# Nanobody replacements against an Arthrobacter acylphosphatase

The target is an acylphosphatase from an unclassified Arthrobacter.

Target sequence: MAGHDGSASDSVRLDARVFGVVQGVGFRFWTMGKAEELGLTGEVKNLDDGSVAVVAEGPEPQVRDLLDWLNSGRTPGRVERVDNELSAAEGRFRGFNAR

Starting nanobody, numbered sequentially along the chain: QVQLVESGGGLVQAGDSLRLSCAASGRTFSIISTAWFRQAPGKEREFVAAIFYSELRTYYADSVRGRFTISKDNAKNTVNLRMNSLKSEDTAIYYCAAHARSPGGTSSSGENNDYWGQGTQVTVSS

Backbone model:
């Protein structure tokens, strides 16, 4: 399927910061796989302090499903905390990528 | 729903090359990505490389970048890991894993759809 094509005003944006044993363990790549399964756009990036930033945009149910998955214990590595904020989508992503 | 079988492991000398294959069967059209992980005795499992089937994007752990190549062979329905310039630190059981879509396409609730092979041993002697 193509990426999400809903209007930007109906889509939400998740900004999440994921703490734990989350770098070097495949976490970014499984997150991309999950986001693609859910039809979300955005990116996942390792940060210098050992945490991972996740930005995801799309319909609110699927964005919330991704957030639930990040907290689910089903990710590679071990997630200890997810700080997050939801806001209106900006519509600037094409696909979901790792940085 | 997806079954993965690794092959190609064995005993080699440092500096040698080796090619691992991950054969997929079942609902292979639903696979989003395939990755290799490895686990050495007494250590945590670590990521090695991944290929995403859309646009054939590839990603590598820093420890293997430039030495290992992941690729997809559509004719054989396999994902391969060519390992060059092997070092003793590469000794491990290598697992392939796949992430797949739920039956019926895009999932709204996000079921866990990870599949893992049984692993193949790679031993690099100095």

All structures and binding outcomes here come from computational prediction, not from measurement.

## Tryptophan in place of Ala35

With tryptophan in place of Ala35 in CDR1, the candidate ranks lower than the starting sequence. Alanine rests against target Trp30, while the indole also reaches Gly26 and Phe29. The broader contact brings no benefit, suggesting that this position has little room for bulk.

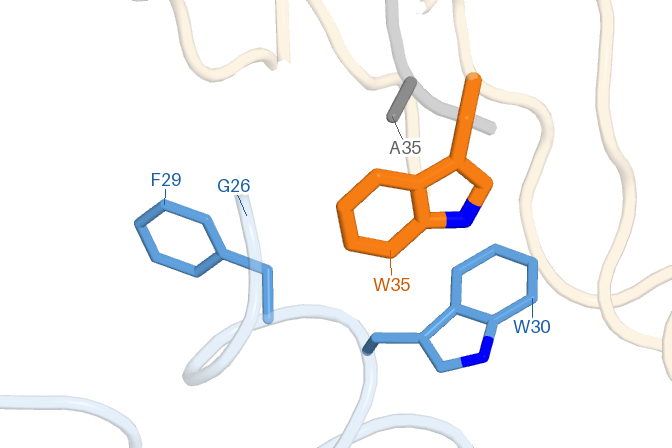
Tryptophan (orange) in place of Ala35 (gray), with target Gly26, Phe29 and Trp30 (blue). In every panel, a dashed line is a polar contact in that particular model; a bond that most other predictions lack is treated as absent in the text.

## Methionine in place of Tyr59, glycine in place of Ser107

Methionine in place of Tyr59 (CDR2), together with glycine in place of Ser107 (CDR3), is predicted to be beneficial. Tyrosine lies against target Phe29 and Met32, whereas the flexible methionine meets Arg28, Phe29 and Ala98. Serine only grazes target Glu37 and Leu38, but glycine forms a backbone hydrogen bond to Lys34.

Elsewhere, binder Ser33 gains contact with target Phe29, and Ala35 shifts to that ring from Trp30. Binder Phe47 gains a backbone bond to target Gly24, while Phe52 leaves Gly33. The interface appears to resettle, and neither replacement can be credited alone. Both enter the parent sequence, the best design so far.

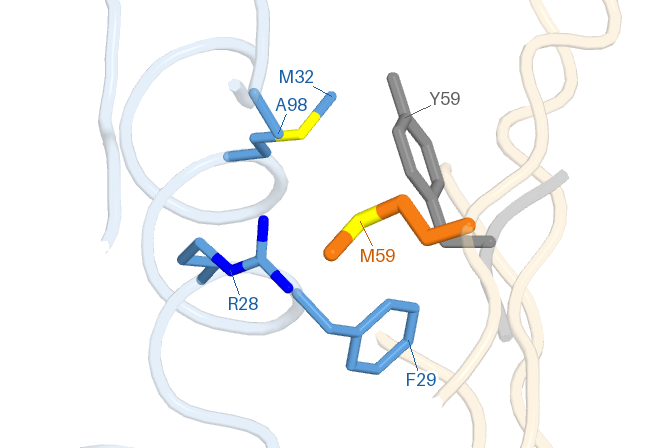
Methionine in place of Tyr59, with target Arg28, Phe29, Met32 and Ala98.

## Proline in place of Arg101

Proline in place of Arg101 in CDR3 is computed to be unfavorable. Arginine scarcely reaches target Glu36 and Glu37. Proline packs against Glu37, but neighboring binder Ser102 loses its backbone and side-chain hydrogen bonds to that glutamate. The rigid ring may hold the loop in a less suitable shape.

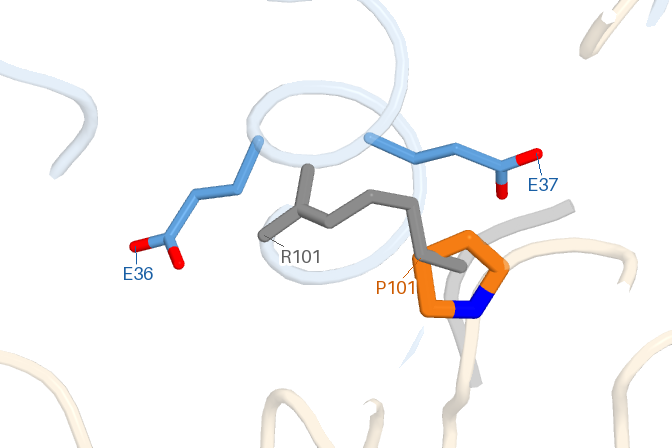
Proline in place of Arg101, with target Glu36 and Glu37.

## Lysine in place of Arg101

The candidate with lysine in place of Arg101 scores far below the parent sequence. Both side chains are positive and only brush target Glu36 and Glu37. Binder Phe52 gains contact with Glu36, but the Asn113 bond to Glu37 disappears, as does framework packing of Phe37 on target Gly26 and Trp116 on Trp30. Charge alone apparently cannot reproduce arginine's role.

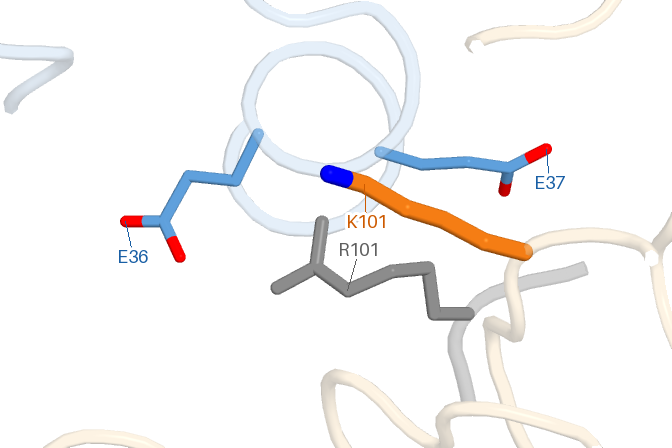
Lysine in place of Arg101, with target Glu36 and Glu37.

## Phenylalanine in place of Glu111

Phenylalanine in place of Glu111 in CDR3 gives what is expected to be a much weaker binder. Either residue makes only glancing contact with target Arg74, and binder Asn113 loses its hydrogen bond to Glu37. Removing a negative charge near an arginine, without gaining aromatic packing, may contribute.

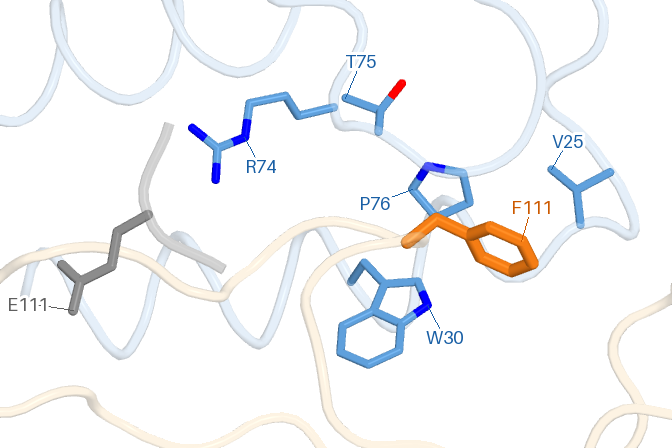
Phenylalanine in place of Glu111, with the old binder overlaid on the new pose and target Trp30, Arg74, Thr75 and Pro76 nearby.

## Methionine in place of Thr34

In CDR1, methionine in place of Thr34 is predicted to be deleterious. Contact with target Phe29 stays marginal, while binder Ser102 loses its backbone bond to Glu37. The effect is probably indirect, with the longer side chain disturbing the binder's loops.

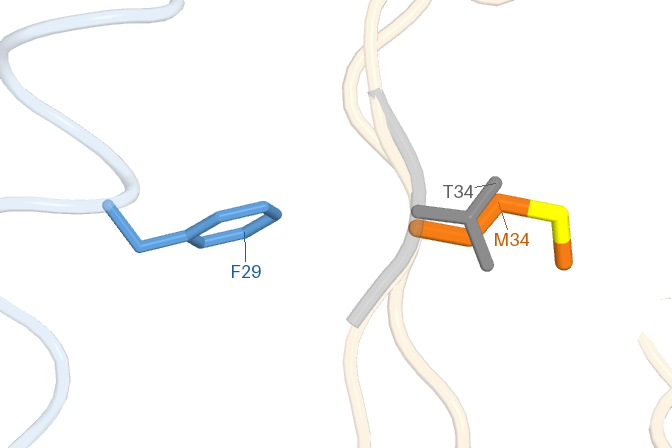
Methionine in place of Thr34, with target Phe29.

## Phenylalanine in place of Gly107

Phenylalanine in place of Gly107 in CDR3 ranks lower than the parent sequence. The backbone hydrogen bond to target Lys34 gives way to packing against Leu38. That nonpolar pairing is chemically reasonable, but may be worth less than the close backbone approach that glycine permits.

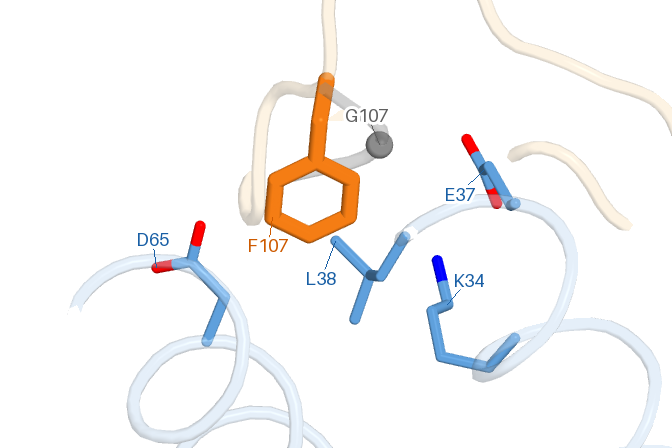
Phenylalanine in place of Gly107, with target Lys34, Glu37, Leu38 and Asp65.

## Glutamine in place of Ala35

Glutamine in place of Ala35 in CDR1 is computed to be highly unfavorable. It keeps alanine's contact with target Phe29, bonds to that residue's backbone and reaches Trp30. Binder Phe52 also gains contact with target Gly33, and Ser109 a backbone bond to Arg74. However, binder Phe37 leaves target Gly26, His99 loses its bond to the Gly33 backbone, and Ser102 loses its backbone bond to Glu37. As with tryptophan, a larger residue here seems to crowd the interface.

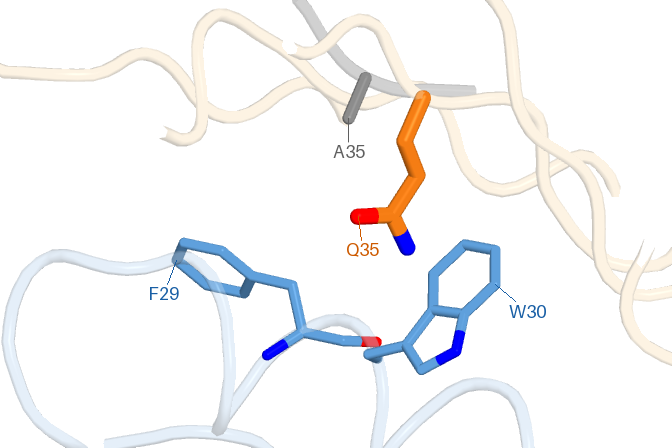
Glutamine in place of Ala35, with target Phe29 and Trp30.

## Tyrosine in place of His99

With tyrosine in place of His99 in CDR3, the candidate scores far below the parent sequence. Both rings lie against target Trp30, Gly33 and Lys34 and hydrogen-bond to Glu37. Tyrosine lacks histidine's bond to the Gly33 backbone, and binder Met59 loses contact with Phe29. In this parent sequence, the larger ring appears to cost useful contacts without adding any.

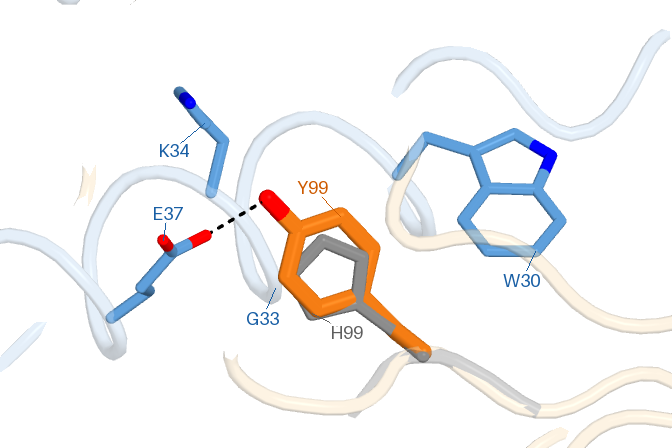
Tyrosine in place of His99, with target Trp30, Gly33, Lys34 and Glu37.

## Aspartate in place of Gly105

A weaker binder is expected with aspartate in place of Gly105 in CDR3. Glycine skims target Glu37, whereas aspartate makes no consistent contact, and binder Ser102 loses its hydrogen bonds to that glutamate. Charge repulsion or reduced backbone freedom could be responsible.

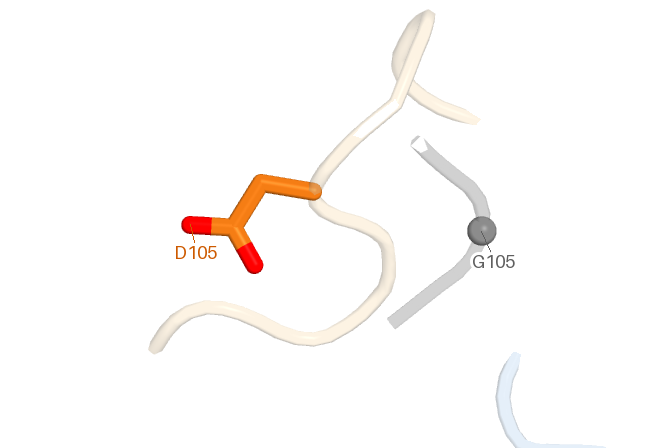
Aspartate in place of Gly105, with the old binder overlaid on the new pose and no target residue near enough to show.

## Serine in place of Asn112

Serine in place of Asn112 in CDR3 is predicted to be strongly deleterious. Asparagine has only slight contact with target Arg74, while serine hydrogen-bonds to Glu37. Meanwhile, binder His99 loses its Gly33 backbone bond and Lys34 packing, and Ser102 loses its backbone bond to Glu37. The new bond seems to come at the expense of the loop's wider fit.

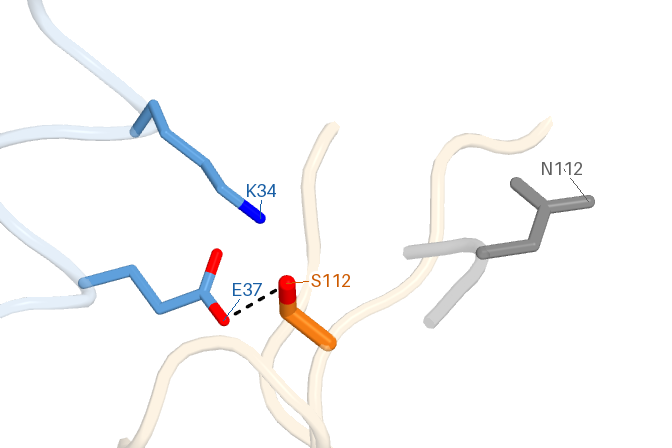
Serine in place of Asn112, with the old binder overlaid on the new pose and target Lys34 and Glu37 shown.

## Methionine in place of Arg57, glutamate in place of Ser108

Combining methionine in place of Arg57 (CDR2) with glutamate in place of Ser108 (CDR3) ranks far lower than the parent sequence. Arginine forms a salt bridge with target Glu36 and hydrogen bonds to Asn97 and the Phe96 backbone. Methionine offers only packing against Met32. At position 108, a faint contact with target Lys34 disappears. Losing the polar links to the target strand is a plausible cause, although the two effects are not separated.

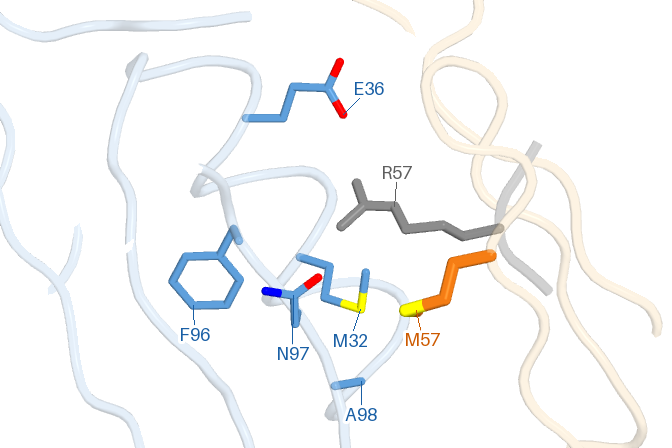
Methionine in place of Arg57, with target Met32, Glu36, Phe96, Asn97 and Ala98.

## Alanine in place of Ser33, glutamine in place of Arg57, arginine in place of Asp114

This candidate has alanine in place of Ser33 (CDR1), glutamine in place of Arg57 (CDR2) and arginine in place of Asp114 (CDR3), and is expected to be a stronger binder. Alanine retains serine's packing on target Phe29. Glutamine gives up the Glu36 salt bridge, but its amide bonds to the backbone of target Phe96 and Ala98. Arg114 keeps aspartate's contact with target Trp30 and extends to bond with the Arg74 backbone. Binder Ile32 also shifts from target Glu37 to Gly33.

The salt bridge is thus dispensable in this combination, though no single replacement can claim the gain. All three join the parent sequence.

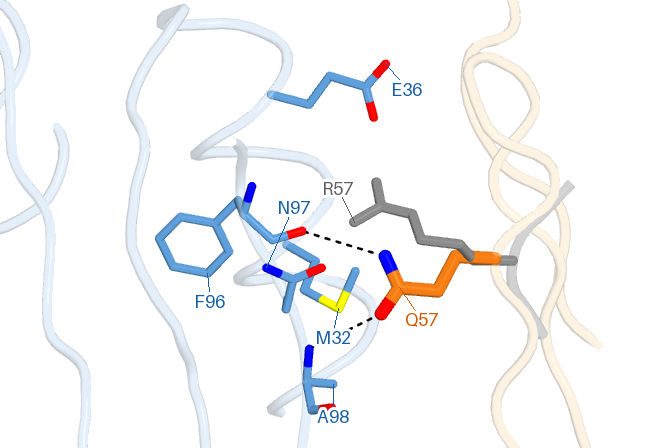
Glutamine in place of Arg57, with target Met32, Glu36, Phe96, Asn97 and Ala98.

## Leucine in place of Ile32

Leucine in place of Ile32 in CDR1 scores below the parent sequence. Isoleucine touches target Gly33 and Glu36, but leucine retains only Glu36, and binder Ser102 loses its backbone bond to Glu37. Since the residues are isomers, branching near the backbone probably helps the fit against this helix.

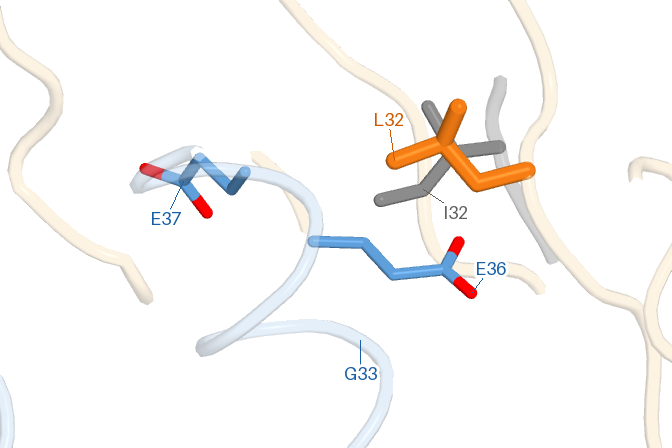
Leucine in place of Ile32, with target Gly33, Glu36 and Glu37.

## Asparagine in place of Phe52, tyrosine in place of Ala98 and Thr106

Asparagine in place of Phe52 (CDR2), with tyrosine in place of both Ala98 and Thr106 (CDR3), is computed to be very unfavorable. Position 52 keeps target Met32 but loses Phe29. The tyrosines add little: Tyr98 grazes target Phe29 and Trp30, and Tyr106 grazes Glu37. Binder Phe47 trades target Phe29 for Val25, Gln57 loses its Phe96 bond, and His99 leaves Lys34. Reduced aromatic packing around Phe29 may matter, but any of the three replacements could contribute.

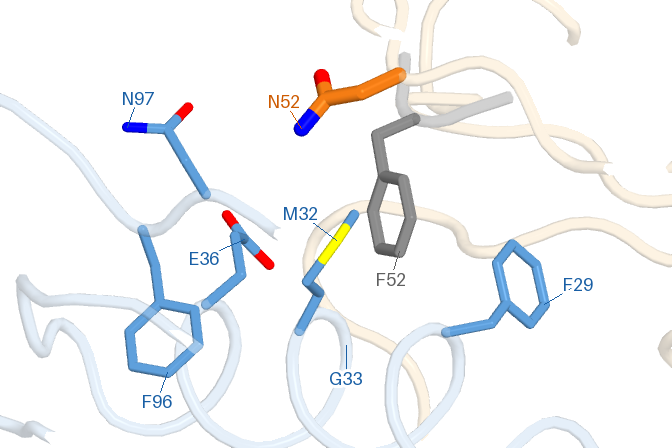
Asparagine in place of Phe52, with target Phe29, Met32, Gly33, Glu36, Phe96 and Asn97.

## Threonine in place of Ser102

Threonine in place of Ser102 in CDR3 is predicted to be neutral. Both residues bond to target Glu37 through backbone and hydroxyl, so the added methyl group seems merely tolerated. The parent sequence keeps serine.

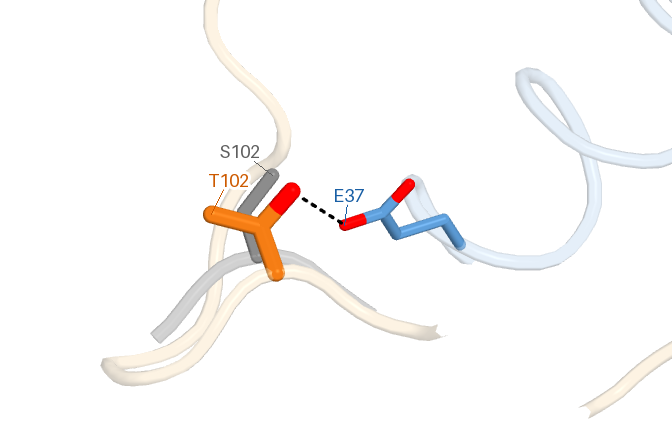
Threonine in place of Ser102, with target Glu37.

## Tyrosine in place of His99

Introduced into the current parent sequence, tyrosine in place of His99 ranks higher. It preserves packing on target Trp30, Gly33 and Lys34 and the hydrogen bond to Glu37, and now also packs against Glu37. Histidine in this background already lacks the Gly33 backbone bond, so tyrosine may have less to forfeit than it did before the replacements at positions 33, 57 and 114. Tyr99 is carried forward.

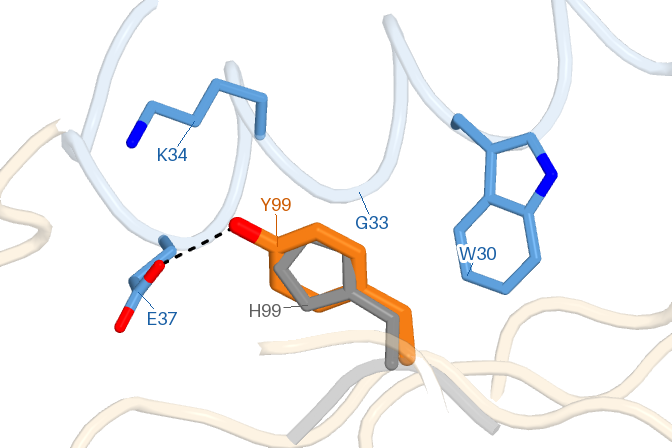
Tyrosine in place of His99, with target Trp30, Gly33, Lys34 and Glu37.

## Tyrosine in place of Phe52, leucine in place of Ser109, aspartate in place of Asn113

A far weaker binder is expected from tyrosine in place of Phe52 (CDR2), leucine in place of Ser109 and aspartate in place of Asn113 (both CDR3). Tyrosine retains packing on target Phe29 and Met32 and adds a bond to the Phe29 backbone. Position 109 exchanges a slight contact with target Arg74 for packing on Trp69. Asp113 puts a negative charge beside target Glu37, to which Ser102 loses its side-chain bond. Repulsion is a likely contributor, although it is not isolated.

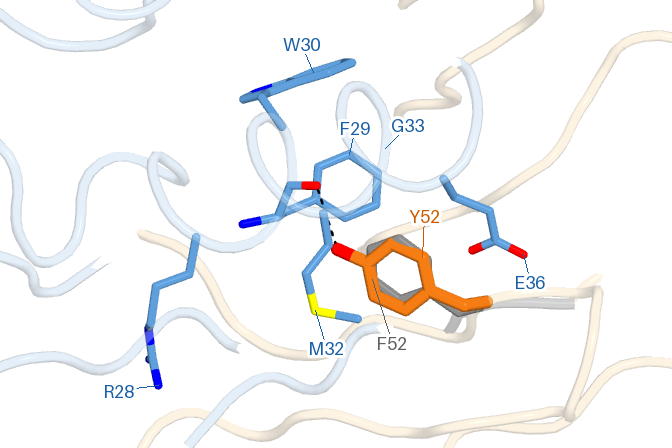
Tyrosine in place of Phe52, with target Arg28, Phe29, Trp30, Met32, Gly33 and Glu36.

## Tyrosine in place of Phe52

On its own, tyrosine in place of Phe52 scores below the parent sequence. It again keeps target Phe29 and Met32 and bonds to the Phe29 backbone, so the contacts do not explain the decline. The larger drop in the preceding candidate suggests that its CDR3 replacements add a further cost.

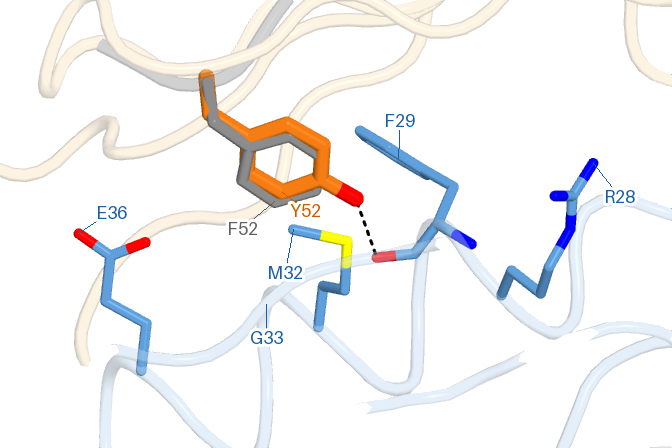
Tyrosine in place of Phe52, with target Arg28, Phe29, Met32, Gly33 and Glu36.

## What the predictions favor

The best design carries Ala33, Gln57, Met59, Tyr99, Gly107 and Arg114. It ranks far higher than the starting nanobody, and its interface is predicted with confidence.

Final sequence: QVQLVESGGGLVQAGDSLRLSCAASGRTFSIIATAWFRQAPGKEREFVAAIFYSELQTMYADSVRGRFTISKDNAKNTVNLRMNSLKSEDTAIYYCAAYARSPGGTGSSGENNRYWGQGTQVTVSS

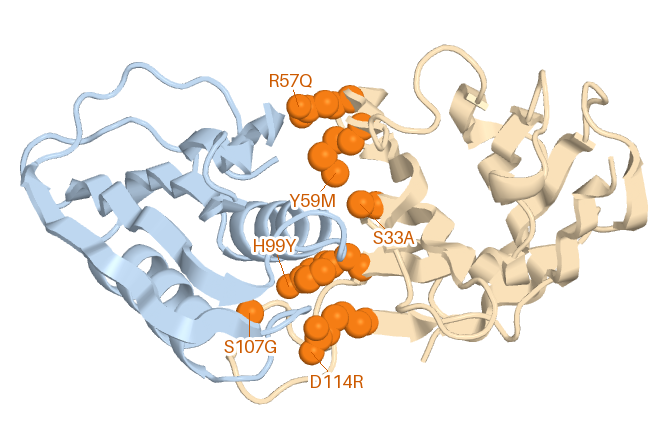
The final complex, with the target pale blue, the binder pale orange and side chains differing from the start as orange spheres.

The predictions favor nonpolar packing around target Phe29 and Trp30. Binder Phe37, Phe47, Phe52 and Met59 surround Phe29, with small residues at 33, 35 and 50, while Phe37, Ala97, Tyr99, Arg114 and Trp116 cover Trp30. Farther along the helix, position 32 favors isoleucine over leucine. Tyrosine is preferred at 99, but only in the later background.

Around this core, the favored contacts are hydrogen bonds. Target Glu37 pairs with Tyr99 and a small hydroxyl residue at 102, Glu36 with Ser54, and Lys34 with the CDR3 backbone near Gly107, through Ser108 in the final model. Gln57 engages the target strand from Phe96 to Ala98, while Phe47 and Arg114 bond to the backbone of target Gly24 and Arg74, respectively.

The predictions disfavor bulk at 35 or 107, polar replacements for Phe52, and new acidic residues near target Glu37. They also argue for keeping Thr34, Arg101, Glu111 and Asn112 despite their slight direct contact, and against accepting a new contact that disrupts the bonds between binder Ser102 and target Glu37.